Side-chain replacements in a minibinder against a DUF4440 domain-containing protein

The target is a DUF4440 domain-containing protein from Geodermatophilaceae.

Target sequence: MTSAHPYDAQIRALYAQFLDGWNRRSGAAVAAAFADDGDIIGYDGTHHHGRLAIAADFRQIFASHQTATYIAVIRSVRPVAPGVAVLLAHAGMIPPGDNDIHPRYHTVHTVIAVDEGAGRWRISLLQATPAAWHQHPEAREALTQELRGLLAPQ

Starting minibinder sequence: SDDDDEDDSAAARAEFRRLLARALELKRELDASGGKDDDARAELKLIPDYIKRKLGGRRYKRVIRALNR

This is the structural model for those sequences.
Amino acid sequence: MTSAHPYDAQIRALYAQFLDGWNRRSGAAVAAAFADDGDIIGYDGTHHHGRLAIAADFRQIFASHQTATYIAVIRSVRPVAPGVAVLLAHAGMIPPGDNDIHPRYHTVHTVIAVDEGAGRWRISLLQATPAAWHQHPEAREALTQELRGLLAPQ
Amino acid sequence: SDDDDEDDSAAARAEFRRLLARALELKRELDASGGKDDDARAELKLIPDYIKRKLGGRRYKRVIRALNR
Repeated sequence: MTSAHPYDAQIRALYAQFLDGWNRRSGAAVAAAFADDGDIIGYDGTHHHGRLAIAADFRQIFASHQTATYIAVIRSVRPVAPGVAVLLAHAGMIPPGDNDIHPRYHTVHTVIAVDEGAGRWRISLLQATPAAWHQHPEAREALTQELRGLLAPQ
Repeated sequence: SDDDDEDDSAAARAEFRRLLARALELKRELDASGGKDDDARAELKLIPDYIKRKLGGRRYKRVIRALNR
């Protein structure tokens, strides 16, 4: 066990807060994880700059569209400089009205988290990248099965 | 204290007017829902805090007074 940083859990919690805000379809909850000047680059390549813009844009998105539910596995949290860390995650999506993951919507989330002082971490950037997997069917299937295992109650 | 060193640039004034207008719009939406639009309430709460941090305490007091009318 080499997670020696008290901030590892806080950074993981920021990502969980983003996922919860998205899954509850609350733009303000999504935005609360972000720095005032934070950025989201969405799965479709759209860019939302600033906490207030994130809140407003996502409130409108959630009011205007049915949205998929995220389920994710954090792969790593790594400090890269004093007060800066990178979180990498794989995420899958359950489309609206569905009860299972659609492998074509697998996503990589890259998160840059920053310490705003005294250990108050916020997301500076979250980028969602489609995980096309077009030459890697075994990796797509492996992720699909891993995420399905998180959905199954035991 | 004289923490009223508000940025008096045209850009800051324009940003304040835009945020005030947005806050009042959200207030109207919240009121029209009978106070039940939790999403509007949650977004609205973010705006005065941002104004206080970025645009100054006098503007913060102005937005609070406008929202309490």

All structures and outcomes below are computed rather than measured, and real binding may differ.

The first mutant combines R22L, E29H, A40Q and R53K. The binder's Arg22, Glu29 and Ala40 all lie near target Arg59, with Glu29 forming a salt bridge, while its Arg53 pairs with target Asp36. The mutant is flagged as probably much looser than the parent sequence, here the starting design. It has no reliable modelled position on the target. Losing the Glu29 charge may contribute, but the replacements cannot be judged separately.

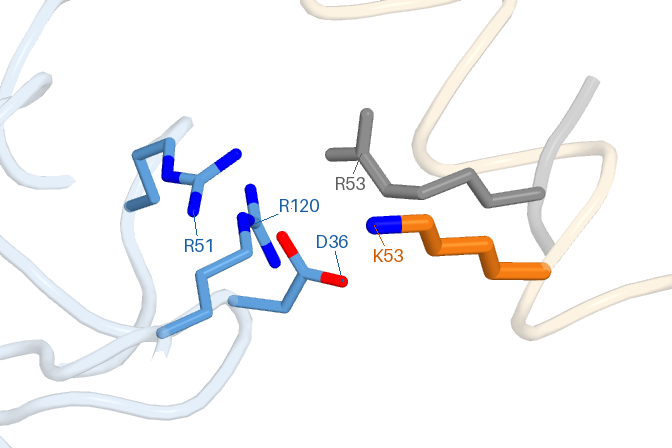
R53K beside target Asp36, Arg51 and Arg120, with the old side chain gray, the new one orange and target residues blue. Only one of the repeated predictions is pictured each time, with dashes for its possible hydrogen bonds; the text goes by what most predictions agree on, which may be fewer bonds.

The next mutant carries R22M, D37I, A42E and I47L. Binder Arg22 sits near target Arg59, loop residue Asp37 forms a salt bridge with that arginine, and in helix 2 Ala42 grazes target Ala28 while Ile47 rests against target Leu52. Once these replacements are made, the binder is expected to grip far more loosely than the parent sequence. Its placement becomes uncertain, perhaps because an acidic partner for Arg59 is removed and a charge is placed beside nonpolar Ala28.

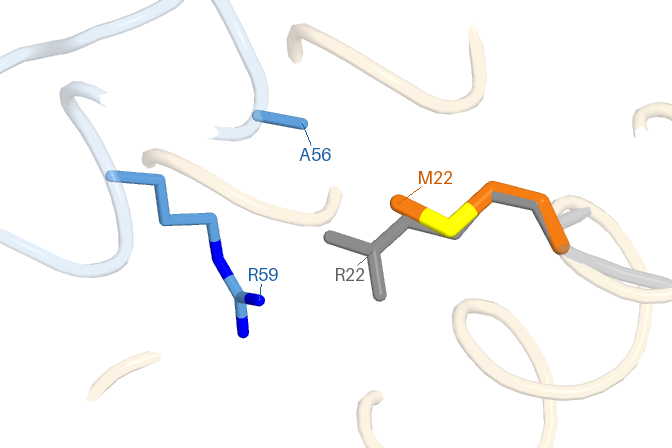
R22M, laid onto the parent's pose, with target Ala56 and Arg59.

R53H alone alters the helix 2 arginine that pairs with target Asp36 and lies close to the like charge of target Arg51. When introduced into this binder, it is predicted to impair binding. No dependable pose emerges. Histidine is shorter and mostly neutral, so the salt bridge it would forfeit probably outweighs any repulsion it relieves.

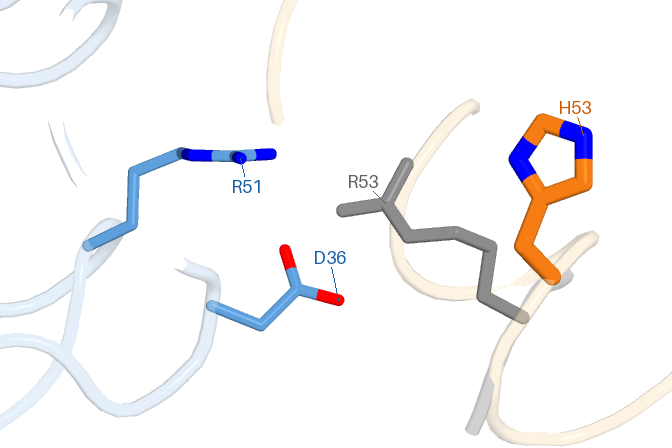
R53H with target Asp36 and Arg51.

L24V shortens a residue of binder helix 1 that has no lasting contact with the target. Its predicted binding is about the same as that of the parent sequence. Valine makes no steady contact either, and the parent is retained.

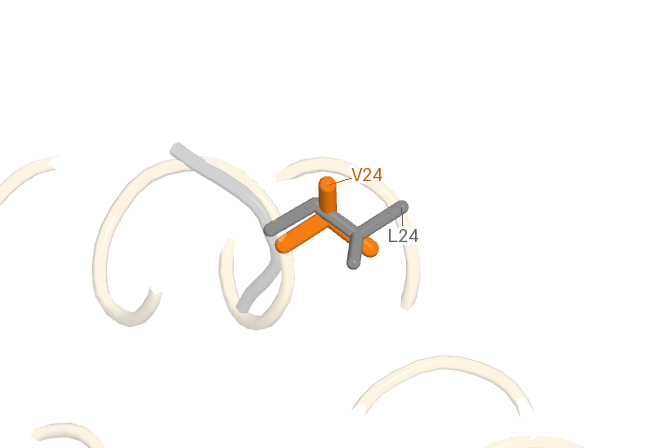
L24V, with no target residue near enough to draw.

A42L enlarges the helix 2 alanine that only brushes target Ala28. With this replacement, the binder is expected to grip much more tightly. Leu42 lies against target Ala28 and Ala29, whose small side chains presumably leave room for a larger nonpolar partner. Binder Asp39 also gains a hydrogen bond to target Ser26, and binder Leu26 meets target Arg59, although binder Glu43 loses touch with target Ala56. This mutant becomes the parent sequence.

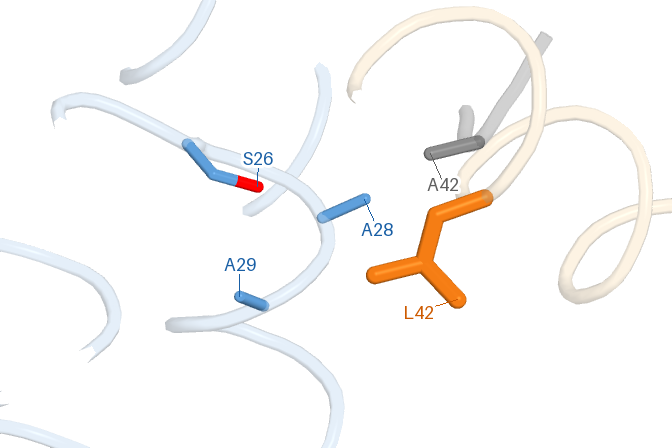
A42L with target Ser26, Ala28 and Ala29.

L42I substitutes an isomer for the leucine now covering target Ala28 and Ala29. It is predicted to impair binding severely. Ile42 reaches only Ala28, and binder Leu46 loses its own contact with that residue. Shape seems to matter as well as hydrophobicity, since isoleucine branches nearer the backbone and distributes its bulk differently.

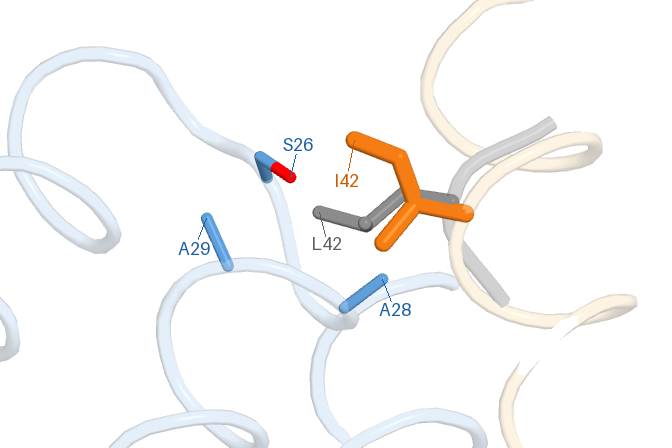
L42I with target Ser26, Ala28 and Ala29.

L19Q places an amide where a leucine of binder helix 1 meets target Leu52. The mutant is flagged as probably far looser than the parent sequence. Gln19 still touches Leu52, but binder Leu42 leaves target Ala28 and Ala29, and binder Leu26 leaves target Arg59. A polar group against this hydrophobic residue may unsettle the seating of both helices.

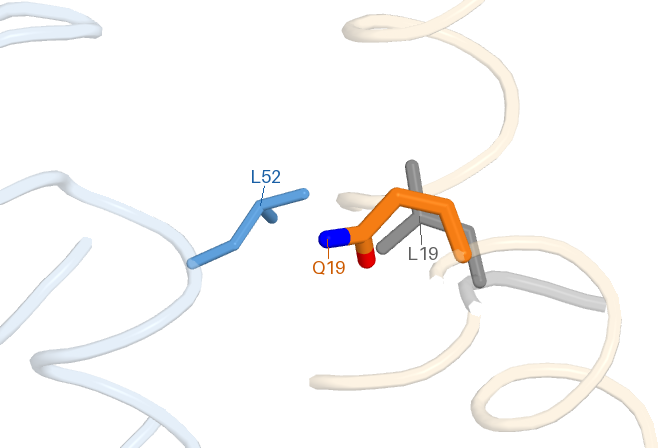
L19Q with target Leu52.

R22W replaces the binder arginine that now lies against target Ala56, near target Arg59. Once it is made, the computed grip is much weaker than that of the parent sequence. The complex cannot be modelled with confidence. Although a repulsion is removed, the rigid indole ring may not fit where a flexible arginine does.

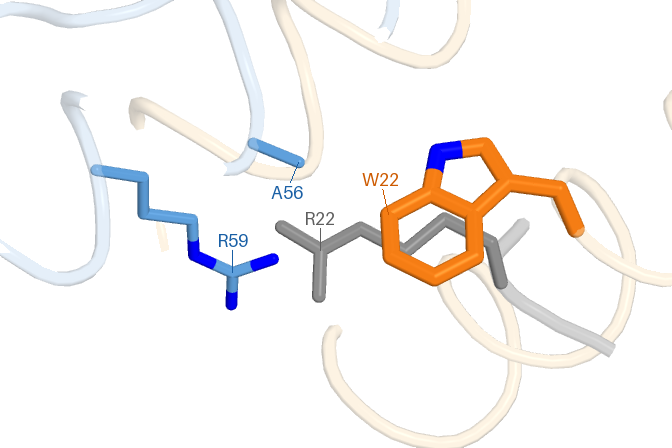
R22W with target Ala56 and Arg59.

E29Y, L42T, L46D and Y50R are introduced together. Binder Glu29 pairs with target Arg59, Leu42 and Leu46 share target Ala28, and Tyr50 spans target Asp36 and Leu52. The combination is predicted to impair binding greatly. No reliable pose remains, plausibly because a salt bridge is removed while much of the nonpolar face of helix 2 turns polar or charged.

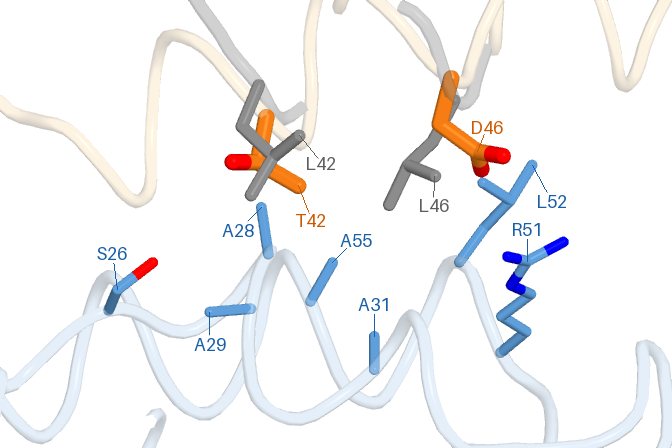
L46D and L42T, laid onto the parent's pose, with target residues including Ala28, Ala29 and Leu52.

R41K, K52R, K61R and R69Q alter basic binder residues in helix 2, helix 3 and the C-terminus, none in steady contact with the target. The mutant is flagged as probably tighter than the parent sequence. The new side chains also stay clear of the target, so contacts do not explain the gain, and no single replacement can be credited. All four are carried forward.

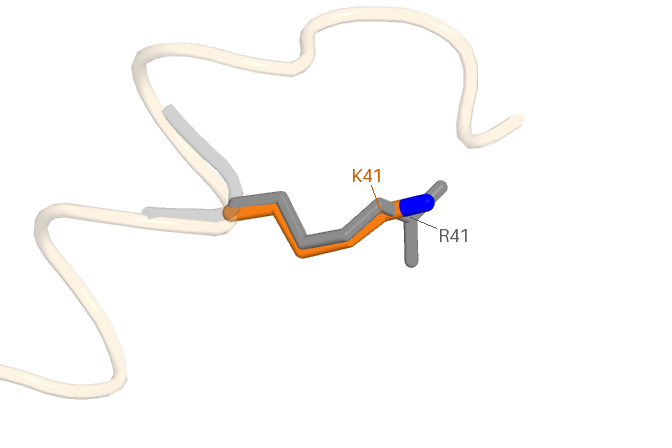
R41K, with no target residue near enough to draw.

D49N neutralizes a helix 2 aspartate in marginal contact with target Arg51. Once it is made, the binder is expected to hold the target more loosely. Asn49 has no persistent contact, and a salt bridge between binder Lys54 and target Asp36 disappears. The negative charge may help by attracting Arg51 even without close contact.

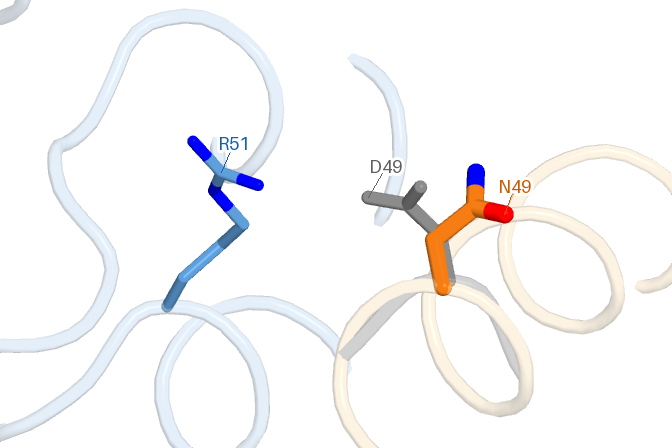
D49N with target Arg51.

D39Q changes a helix 2 aspartate that hydrogen-bonds to target Ser26 and the backbone of Gly27 and Ala28, and also forms a salt bridge with target Arg59. In this binder it is predicted to weaken binding sharply. The model finds no trustworthy arrangement. Glutamine is longer and uncharged, and probably cannot reproduce a network built around a compact carboxylate.

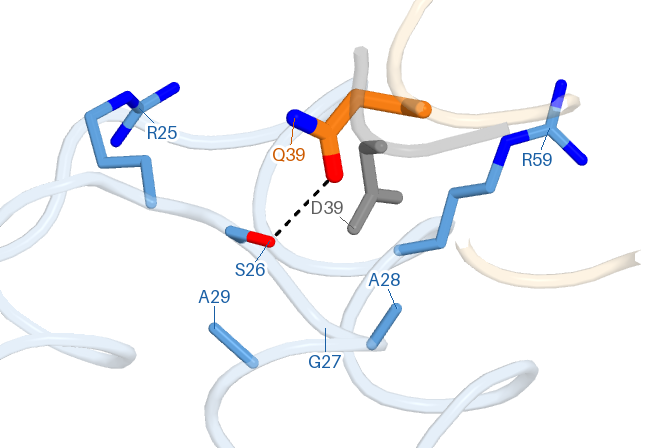
D39Q with target residues including Ser26, Gly27, Ala28 and Arg59.

P48A replaces a proline within binder helix 2 that has no steady contact with the target. The mutant is probably tighter than the parent sequence, according to the prediction. Ala48 also stays off the target, but binder Leu46 gains contact with target Arg51, while binder Lys54 loses packing against target Asp36 and keeps its salt bridge. Alanine restores a backbone hydrogen-bond donor, which may make the helix more regular. This mutant becomes the parent sequence.

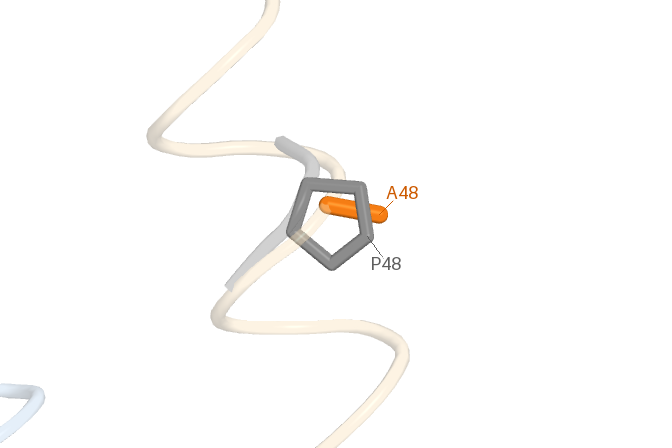
P48A, with no target residue near enough to draw.

I47H exchanges the binder isoleucine resting on target Leu52 for an imidazole. With this replacement, the expected grip is looser than that of the parent sequence. His47 keeps the contact, but its flat, polar ring is probably a poorer match for leucine than an aliphatic side chain.

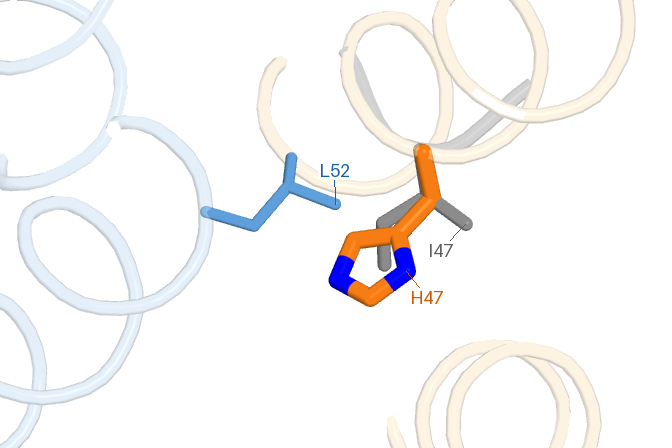
I47H with target Leu52.

D49Y puts an aromatic ring in place of the binder aspartate that grazes target Arg51. When introduced, it is predicted to impair binding. Tyr49 makes only the same slight contact. Since asparagine and tyrosine both fare worse despite their different sizes, the lost charge is the likeliest common cause.

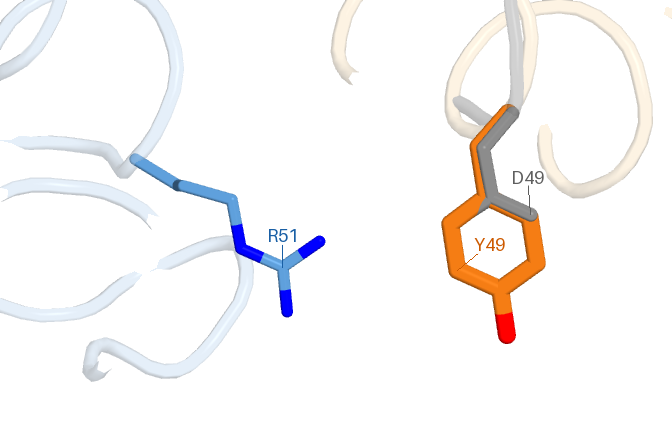
D49Y with target Arg51.

D39S, E43Q, Y50D and R53F all fall along binder helix 2. Asp39 holds the network around target Ser26 and Arg59, Glu43 touches target Ala55, Tyr50 covers target Asp36 and Leu52, and Arg53 pairs with Asp36. The mutant is flagged as probably far looser than the parent sequence. Its pose is unresolved. Salt bridges would be lost at both ends of the helix, and Asp50 may repel target Asp36, though these effects cannot be separated.

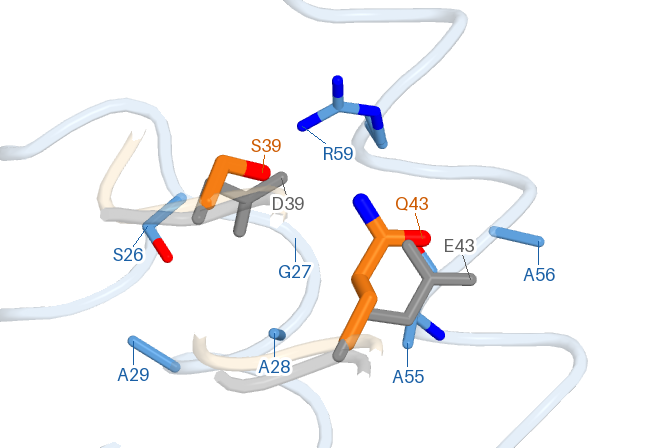
D39S and E43Q, laid onto the parent's pose, with target residues including Ser26, Ala55 and Arg59.

Another mutant combines D39T, I47L, Y50H and R53T. Binder Asp39 and Arg53 pair with target Arg59 and Asp36 respectively, while Ile47 and Tyr50 meet target Leu52. Once these replacements are made, the binder is expected to grip much more loosely. It cannot be placed reliably. The result agrees with the single mutants at positions 39 and 53, but says little about I47L or Y50H individually.

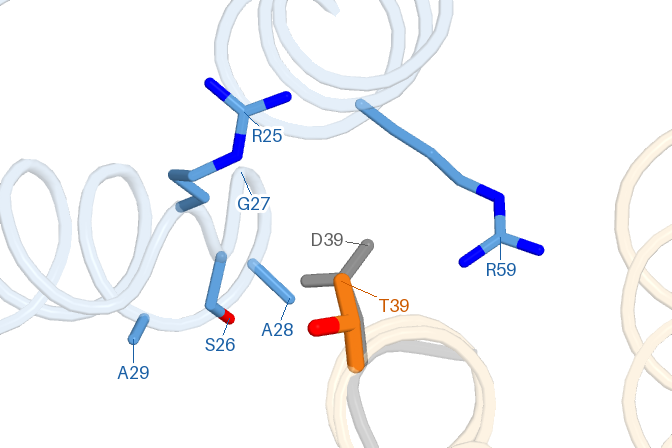
D39T, laid onto the parent's pose, with target residues including Ser26, Gly27, Ala28 and Arg59.

The best design overall carries R41K, A42L, P48A, K52R, K61R and R69Q. It is predicted to bind far better than the starting design, through a confidently modelled interface.

Final minibinder sequence: SDDDDEDDSAAARAEFRRLLARALELKRELDASGGKDDDAKLELKLIADYIRRKLGGRRYRRVIRALNQ

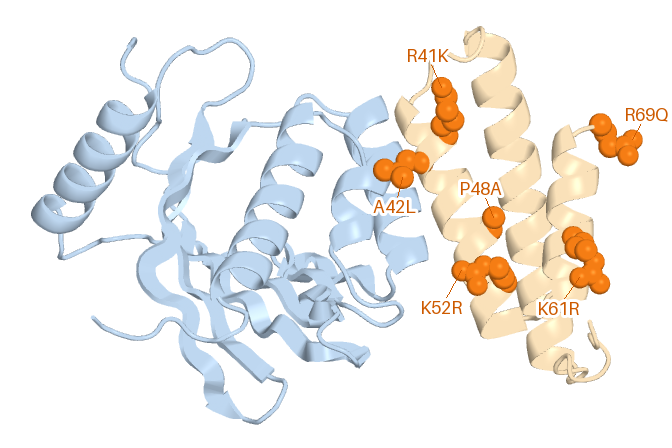
The final complex, with the target pale blue, the binder pale orange and side chains that differ from the start as orange spheres.

Against this target, the predictions favor a nonpolar core bordered by complementary charges. Binder position 42 is best served by leucine, which covers target Ala28 and Ala29 better than alanine or isoleucine does. Target Leu52 appears to need aliphatic partners, supplied by binder Leu19 and Ile47. Binder Leu46 and Tyr50 complete this face, although neither is tested alone.

Around that core, the predictions favor aspartate at binder position 39, for target Ser26, the adjoining backbone and Arg59, and arginine at position 53, for target Asp36. Aspartate is also preferred at position 49, near target Arg51. Binder Glu29, Asp37 and Lys54 add further salt bridges whose individual worth is untested, and alanine is preferred to proline at position 48 in the helix that carries most of the interface. The changes to avoid, on these predictions, are polar side chains against target Leu52, tryptophan at binder position 22, and removal of the charges at binder positions 39, 49 and 53.